# Fitting a minibinder to an ACT domain

A phenylalanine on a strand of the target, an ACT domain-containing protein from Bacteroidales, meets three side chains of the starting 67-residue minibinder.

Target: MLLKQLSVFLENKPGRITQVTKALDEIGVNITAFNIADTSEFGILRMIVDNIDTALQALKAQGFSVRTTQVVGLVVPHQPGGMYQALEHVDKAGIEIEYMYAFAYNSKAAVIIKADDTQKLVEVLSGSGYHVLQEGELIQD

Starting binder: GPSRIEVRLRRVDGHSVRAAKIDLSKPFTAADRAQVNLLKELADFLSPEDAARLRRLVRALRRLMRQ

In silico complex, binder last:
């Protein structure tokens, strides 16, 4: 299963991110990775969390506009130039990356990738021998 | 026709916000492409009708930008 990202629409007003993190803290949801795409008018907060269905419902209950988004997780190769090589495979396949963000994962780096063709992205990365994260790999017991 | 595209989101309180502004009379920049990708993401927060309209605009803009 592909990873799911929690995507939250935010007005560009002070304290909105704090409100989201407070809501998640109150229900014990951990944030593994996050990223904000914003303009002067609004932002979208992107998060990888350890209990996405609970987080989704809690944020909806507080009136946030929130959605889940399927994304691809790629463990960054430790070798110098490994990320360049992985992205070169993606580019040669004609896949357009819409956004990426990195996070720490098991003493390694990982990247969340959203592209115009998610299935092809998975096929290209997995077929080239890269470690594509599965939904259960980020959940700690 | 207009040489600029402006996308506005109407909020629950009736206030509107400009989601993007793209000038079609000039070569497209990396920032323009980032705005189009953000518009695609924004569509997920709209009604199905408005999302469909926005996704059609995004496809049209991407075709123009592939030159």
């Amino acid at each position: 299963m592909l990873l799911k990202q929690l995507s939250v629409f935010l007005e560009n007003k002070p304290g909105r991110i704090t409100q989201v993190t407070k809501a998640l803290d109150e229900i014990g949801v951990n944030i593994t990775a996050f990223n904000i795409a914003d303009t002067s008018e609004f932002g979208i907060l992107r998060m990888i969390v350890d209990n996405i269905d609970t987080a989704l419902q809690a944020l909806k209950a507080q009136g946030f506009s929130v959605r889940t988004t399927q994304v691809v997780g790629l463990v960054v190769p430790h070798q110098p130039g490994g990320m360049y090589q992985a992205l070169e495979h993606v580019d040669k396949a004609g896949i357009e990356i819409e956004y990426m963000y990195a996070f720490a994962y098991n003493s390694k780096a990982a990247v969340i990738i959203k592209a115009d063709d998610t299935q092809k992205l998975v096929e290209v990365l997995s077929g080239s021998g890269y470690h594509v994260l599965q939904e259960g790999e980020l959940i700690q017991d | 026709g207009p040489s600029r595209i402006e996308v506005r989101l109407r909020r629950v309180d009736g206030h509107s916000v400009r989601a993007a502004k793209i000038d079609l009379s000039k070569p497209f920049t990396a920032a323009d492409r980032a705005q189009v990708n953000l518009l695609k993401e924004l569509a997920d927060f709209l009604s199905p009708e408005d999302a469909a309209r926005l996704r059609r605009l995004v496809r049209a803009l991407r075709r123009l930008m592939r030159q």

That residue is the target's Phe42. All structures and binding changes here are computed, with none measured at the bench. Each step mutates the parent, the best binder so far, and only predicted improvements are carried forward.

## Arginine 18 to leucine, leucine 42 to histidine

In the binder, strand 2's Arg18 grazes target Glu41, and helix 1's Leu42 rests on target Phe9 and Phe42. Might this variant bind more poorly?

No; predicted binding is similar. Leu18 makes a backbone hydrogen bond to target Glu41, and His42 keeps both aromatic contacts, perhaps replacing leucine adequately.

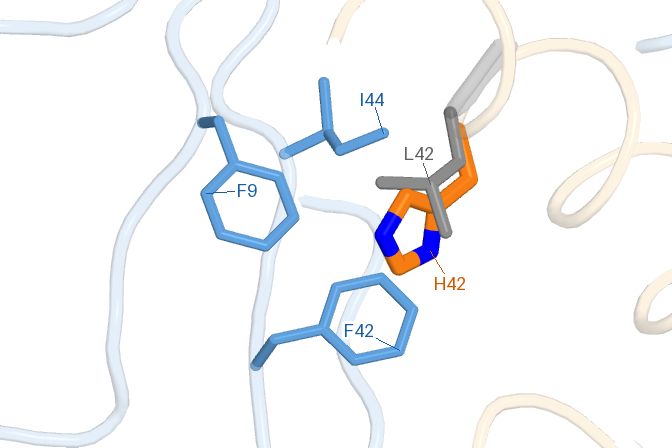
Leucine 42 to histidine (old side chain gray, new orange) with target Phe9, Phe42 and Ile44 (blue). Only one of the repeated predictions is pictured each time, with dashes for its possible hydrogen bonds; the discussion ignores those that don't recur across predictions.

## Arginine 11 to aspartate, alanine 19 to methionine, arginine 62 to histidine

Arg11 (strand 1) and Arg62 (helix 2) form salt bridges with target Glu11 and Glu98 respectively; Ala19 (strand 2) touches target Phe42. True or false: these mutations boost affinity?

False; computed affinity stays level. Both bridges vanish, possibly offset by packing: Met19 holds target Phe42, and binder Leu38 reaches target Ala37.

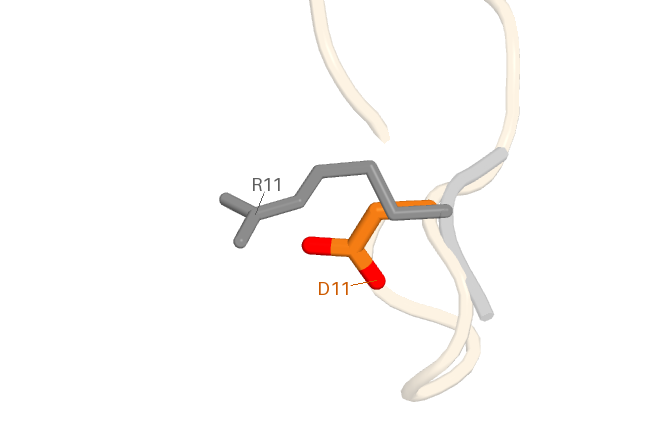
Arginine 11 to aspartate, with the old binder overlaid on the new pose.

## Lysine 40 to glutamine, glutamate 41 to glutamine, aspartate 44 to valine

Along helix 1, Lys40 pairs with target Glu98, Glu41 pairs with target Arg46, and Asp44 makes a backbone hydrogen bond to target Arg67. How does the variant fare against the parent?

Far worse in prediction, with no reliable placement. Removing two salt bridges together may be responsible.

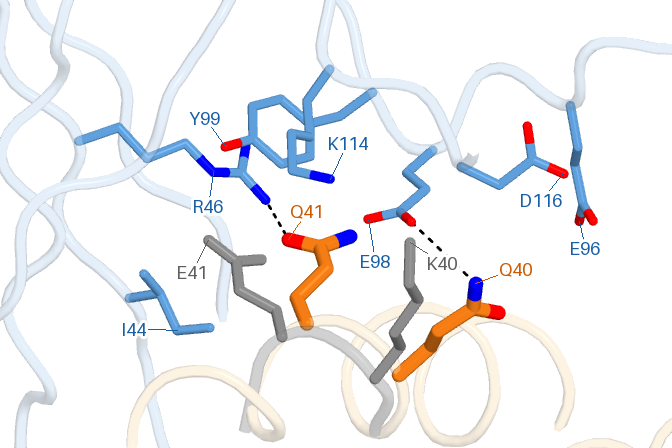
Glutamate 41 and lysine 40 to glutamine, near target Arg46 and Glu98.

## Alanine 19 to threonine, glutamate 41 to leucine, leucine 42 to methionine

Binder Ala19 and Leu42 share target Phe42, while binder Glu41 lies against target Ile44 and Tyr99 and bridges to Arg46. What is the likely effect?

A large predicted loss, leaving the binding mode uncertain. Leucine offers target Arg46 no polar partner, though any of these mutations could contribute.

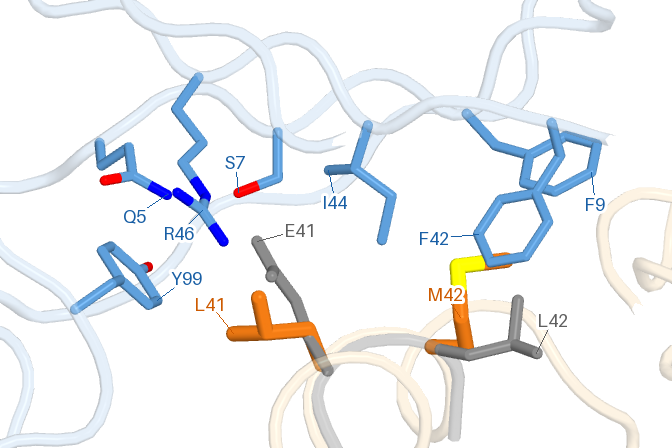
Glutamate 41 to leucine and leucine 42 to methionine, overlaid on the earlier pose near target Phe42 and Arg46.

## Leucine 38 to isoleucine, lysine 40 to isoleucine

Helix 1's Leu38 sits against target Phe42 and Ile44; Lys40 pairs with target Glu98. Is the change affinity-enhancing, reducing or neutral?

Affinity-reducing, as modelled, with no dependable docking. Isoleucine lacks lysine's charge, and its branching near the backbone may suit this helix poorly.

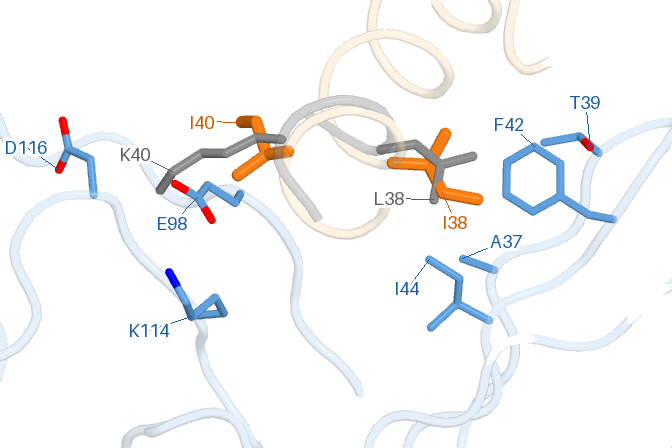
Leucine 38 and lysine 40 to isoleucine, near target Phe42, Ile44 and Glu98.

## Glutamate 41 to serine, leucine 64 to arginine

Binder Glu41 contacts target Ile44, Arg46 and Tyr99; helix 2's Leu64 has no regular partner. Does this variant outperform the parent?

It is predicted to, and becomes the parent. Ser41 hydrogen-bonds to target Arg46, Leu38 gains target Ala37, and Arg64 stays unengaged. A small polar residue may seat the helix better, though serine's contribution is not isolated.

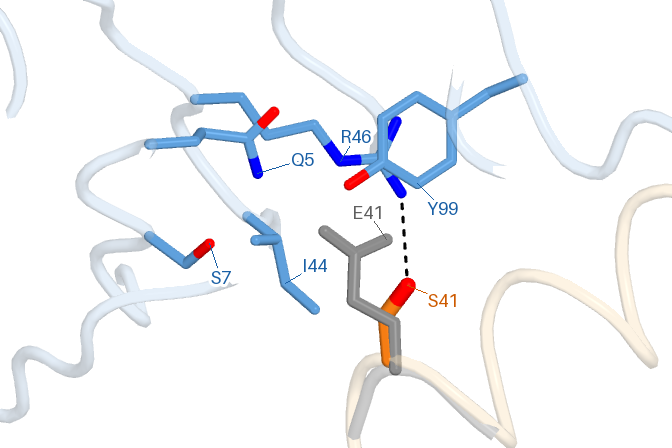
Glutamate 41 to serine, near target Ile44, Arg46 and Tyr99.

## Leucine 9 to methionine, valine 17 to asparagine, asparagine 37 to lysine

Leu9 (strand 1) lacks lasting target contacts, Val17 (strand 2) touches target Glu41, and Asn37 (helix 1) lies against target Glu98, hydrogen-bonding to its backbone. Might binding be poorer?

Yes, poorer binding is expected. Asn17 only brushes target Phe9, and Lys37 keeps just the hydrogen bond. Lost packing and two broken salt bridges elsewhere may outweigh Arg18's new bridge to target Glu41.

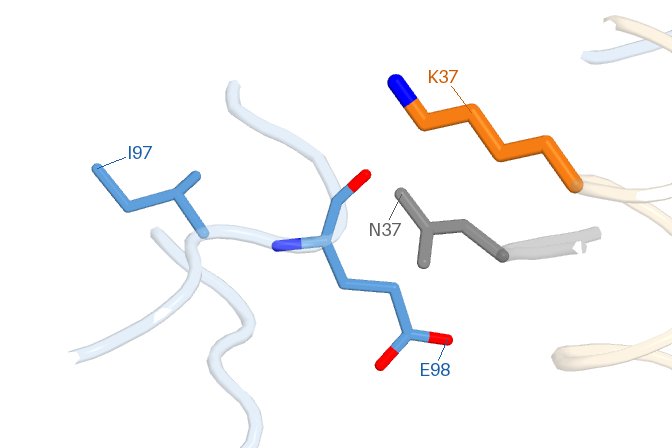
Asparagine 37 to lysine, beside target Ile97 and Glu98.

## Valine 12 to glutamate, valine 17 to methionine, arginine 62 to lysine

The binder's loop residue Val12 is unengaged, Val17 touches target Glu41, and Arg62 pairs with target Glu98. True or false: affinity rises?

True in prediction, so these mutations stay. Met17 spans target Phe9, Glu41 and Phe42, while Lys62 bridges target Glu96 and Glu98. Either could explain the gain; Glu12 finds no stable partner.

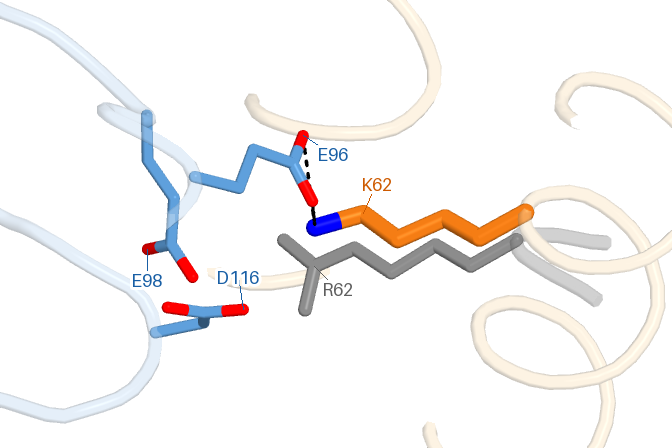
Arginine 62 to lysine, near target Glu96, Glu98 and Asp116.

## Leucine 9 to valine, histidine 15 to lysine

Neither of these binder strand residues consistently touches the target. How does the variant fare?

Better, as computed, and it becomes the parent. Neither new side chain engages, and binder Arg18 replaces Met17 against target Glu41. The contacts do not explain the gain.

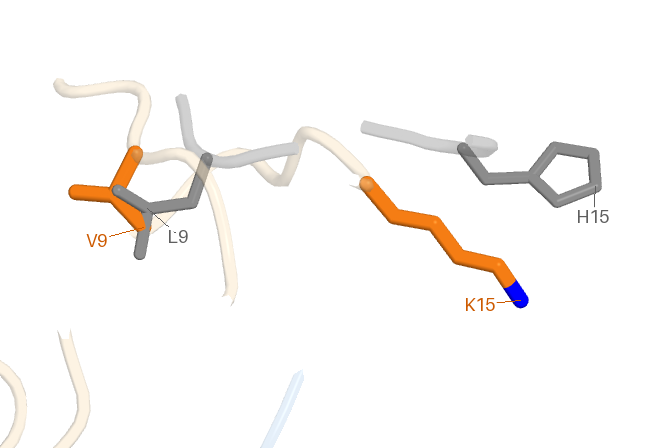
Leucine 9 to valine and histidine 15 to lysine, with no target residue nearby.

## Arginine 11 to glutamine, asparagine 37 to phenylalanine, phenylalanine 45 to leucine

Arg11 pairs with target Glu11, and Asn37 touches target Glu98. Helix 1's Phe45 nestles among target Ser7, Val8, Phe9, Ile44, Ser65, Val66 and Arg67. What effect is likely?

A large predicted loss, without a trustworthy pose. Leucine probably cannot fill the ring's space, but the other mutations may share the blame.

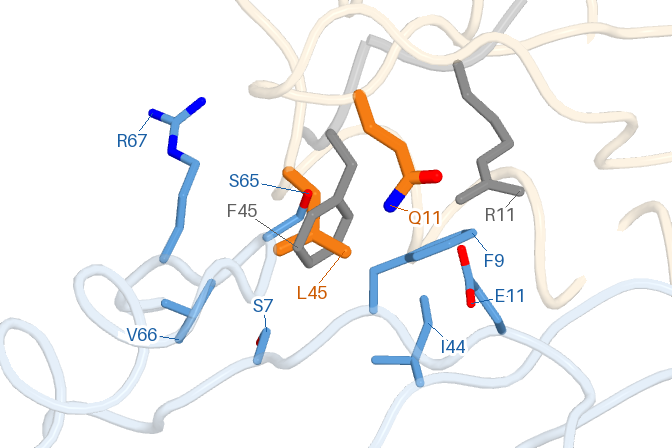
Phenylalanine 45 to leucine and arginine 11 to glutamine, near target Phe9, Glu11 and Val66.

## Leucine 38 to tyrosine, lysine 62 to glutamate

Leu38 covers target Ala37, Asp38, Phe42 and Ile44; Lys62 bridges target Glu96 and Glu98. Does this pair enhance affinity, reduce it or leave it alone?

It sharply reduces modelled affinity. Tyr38 keeps most of the packing, but Glu62 loses both bridges and approaches target Glu96, suggesting charge repulsion.

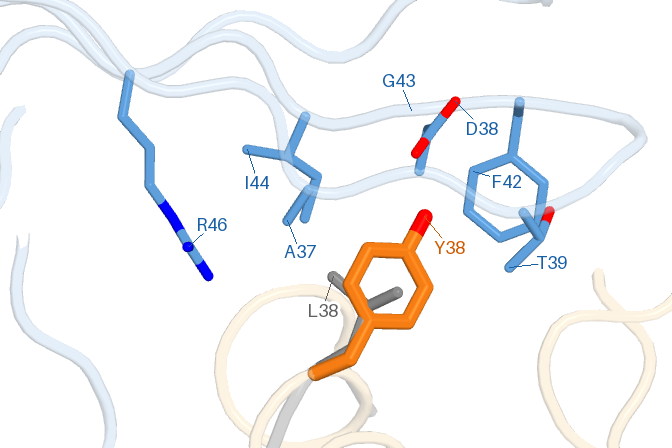
Leucine 38 to tyrosine, among target Ala37, Thr39, Phe42 and Ile44.

## Glutamate 12 to glutamine, leucine 42 to phenylalanine

In this parent, Glu12 pairs with target Arg67, and Leu42 meets target Phe9 and Phe42. Is it fair to say the variant outperforms it?

No; it is predicted to bind far worse. Gln12 loses the bridge. The new phenylalanine retains both aromatic neighbours, but its bulk may disturb the fit.

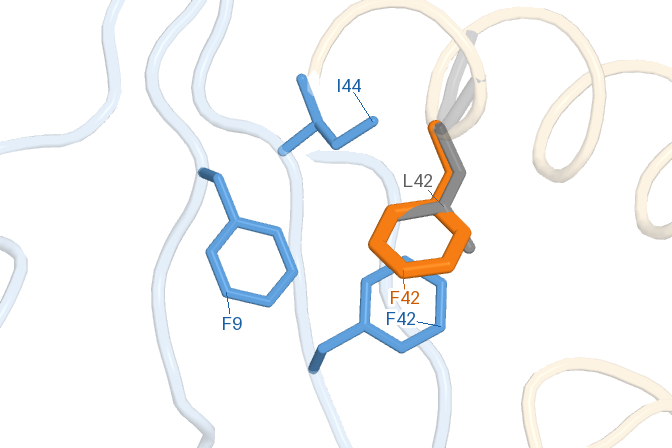
Leucine 42 to phenylalanine, beside target Phe9, Phe42 and Ile44.

## Lysine 26 to arginine, glutamine 35 to leucine, leucine 46 to valine

Gln35 (helix 1) and loop residues Lys26 and Leu46 make no persistent contact with the target. Should poorer binding be expected?

No; predicted binding improves, giving a new parent. Only Leu35 reaches the target, skimming its Thr39, too little to explain the result.

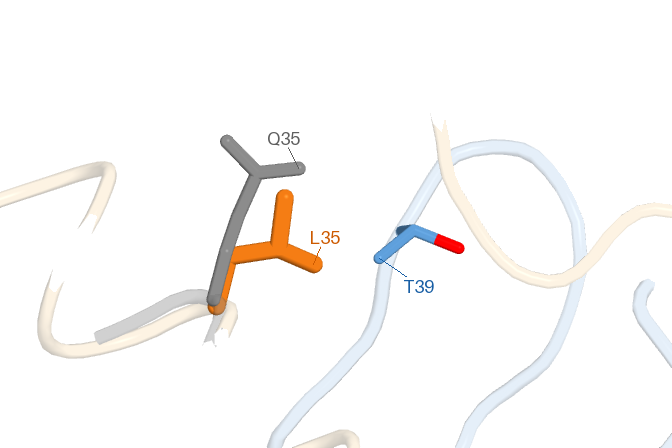
Glutamine 35 to leucine, beside target Thr39.

## Leucine 35 to phenylalanine, lysine 40 to leucine

Leu35 skims target Thr39; Lys40 pairs with target Glu98 near target Lys114. True or false: these mutations raise affinity?

False; computed affinity falls. Phe35 rests on target Thr39 and Leu40 on target Glu98, but that glutamate loses its bridges to binder positions 40 and 62, a plausible cause.

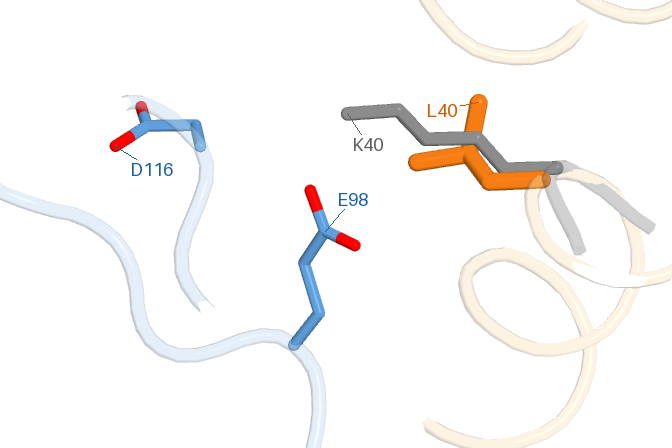
Lysine 40 to leucine, near target Glu98 and Asp116.

## Alanine 19 to aspartate, threonine 29 to serine, leucine 35 to glutamate

Ala19 lightly contacts target Thr39, Glu41 and Phe42, Leu35 grazes that threonine, and the binder's loop residue Thr29 is unengaged. How does the variant compare?

Far worse, as modelled. Asp19 grazes only target Glu41, Glu35 disengages, and binder Met17 and Leu38 lose some packing. The added acids may be repelled by this acidic edge.

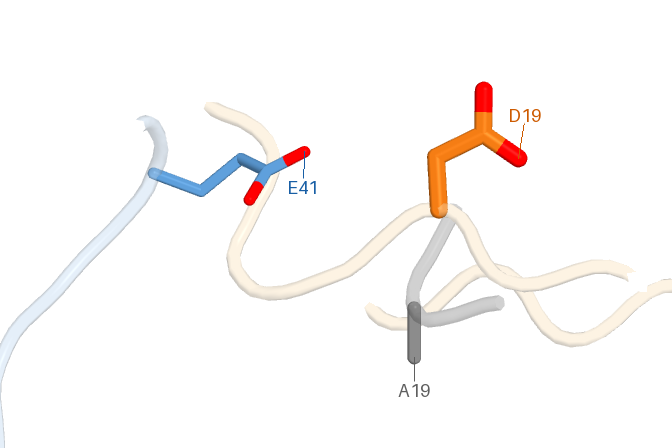
Alanine 19 to aspartate near target Glu41, with the old binder overlaid on the new pose.

## Arginine 11 to histidine, methionine 17 to leucine, serine 47 to threonine

Arg11 contacts target Phe9 and Glu11, Met17 covers target Phe9 and Phe42, and Ser47, in a binder loop, has no partner. What is the likely effect?

A predicted gain, which is carried forward. His11 trades the salt bridge for a hydrogen bond to target Ser65, and both it and Leu17 lean on target Phe9, perhaps fitting it more snugly.

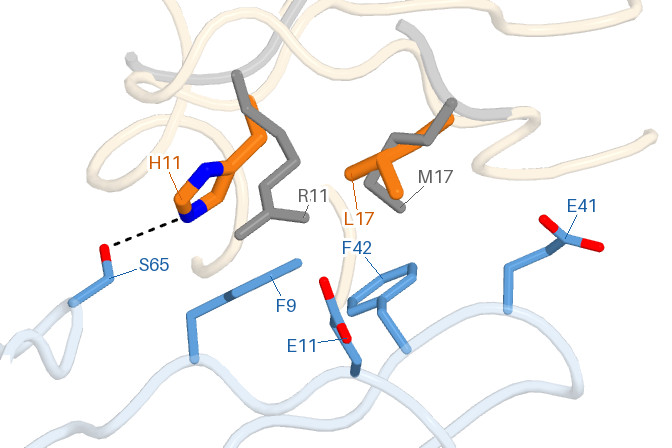
Arginine 11 to histidine and methionine 17 to leucine, near target Phe9, Glu11 and Ser65.

## Histidine 11 to lysine, serine 41 to arginine

His11 hydrogen-bonds to target Ser65, and Ser41 to target Arg46. Is this pair enhancing, reducing or neutral for affinity?

Reducing, by prediction. Lys11 bridges to target Glu11 and Arg41 to target Glu98, but both hydrogen bonds disappear. Arg41 also nears target Lys114, so repulsion may add to the cost.

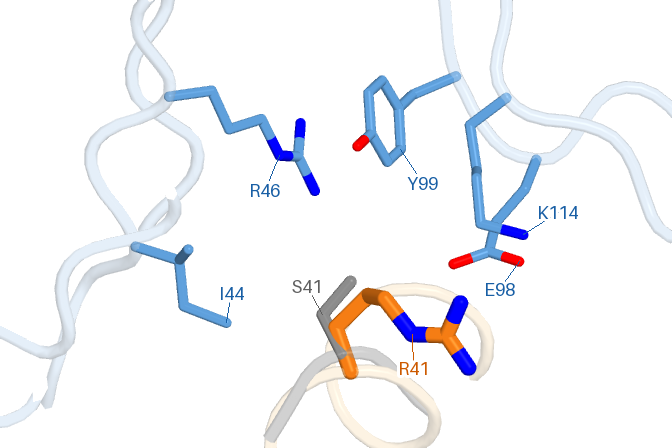
Serine 41 to arginine, near target Arg46, Glu98 and Lys114.

## Leucine 17 to valine, asparagine 37 to isoleucine, lysine 62 to tyrosine

Leu17 touches target Phe9, Asn37 hydrogen-bonds to target Glu98's backbone, and Lys62 bridges target Glu96 and Glu98. Does the variant outperform the parent?

No; it is expected to underperform. Val17 shifts to target Phe42, Ile37 loses the hydrogen bond, and Tyr62 merely brushes the glutamates. The missing polar interactions probably matter.

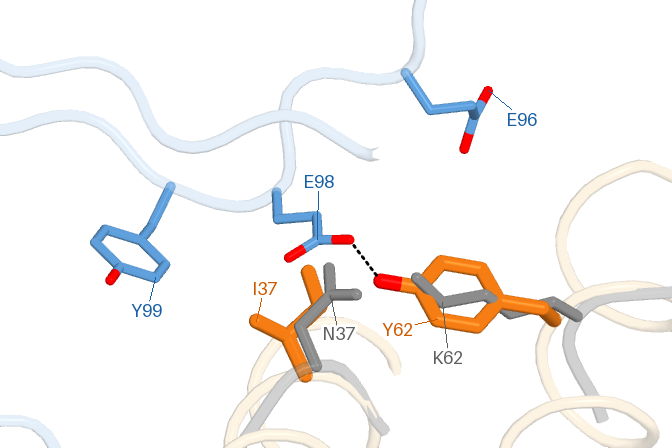
Lysine 62 to tyrosine and asparagine 37 to isoleucine, near target Glu96, Glu98 and Tyr99.

## What this target wants

The best design, predicted to bind far better than the start, carries Val9, His11, Glu12, Lys15, Leu17, Arg26, Leu35, Ser41, Val46, Thr47, Lys62 and Arg64.

Final binder: GPSRIEVRVRHEDGKSLRAAKIDLSRPFTAADRALVNLLKSLADFVTPEDAARLRRLVRALKRRMRQ

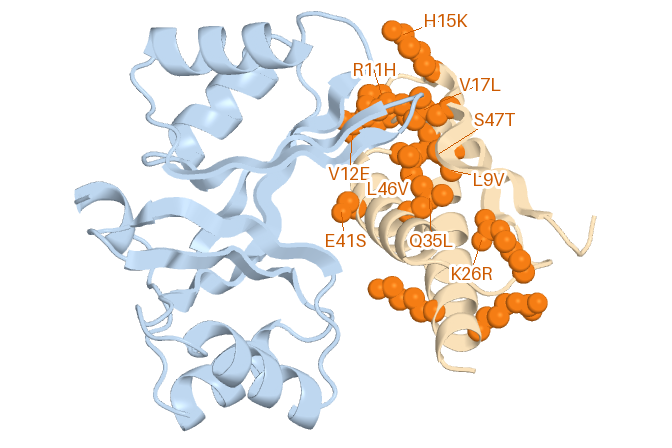
The final complex, target pale blue and binder pale orange, with mutated side chains as orange spheres.

Because mutations came in groups, individual preferences are inferences. The predictions favor a hydrophobic centre, with binder Leu17, Leu38, Leu42 and the broadly contacting Phe45 covering target Phe9, Phe42 and Ile44.

Around it, they favor lysines at binder positions 40 and 62 facing target Glu98 and Glu96, and glutamate at 12 facing target Arg67. Hydrogen bonds complete the rim: a small Ser41 to target Arg46, Asn37 to target Glu98's backbone, and His11 to target Ser65.

They disfavor variants that put acids at binder positions 19, 35 or 62, remove the charge at 40, shrink Phe45, or introduce tyrosine at 38, phenylalanine at 42, or glutamine, leucine or arginine at 41.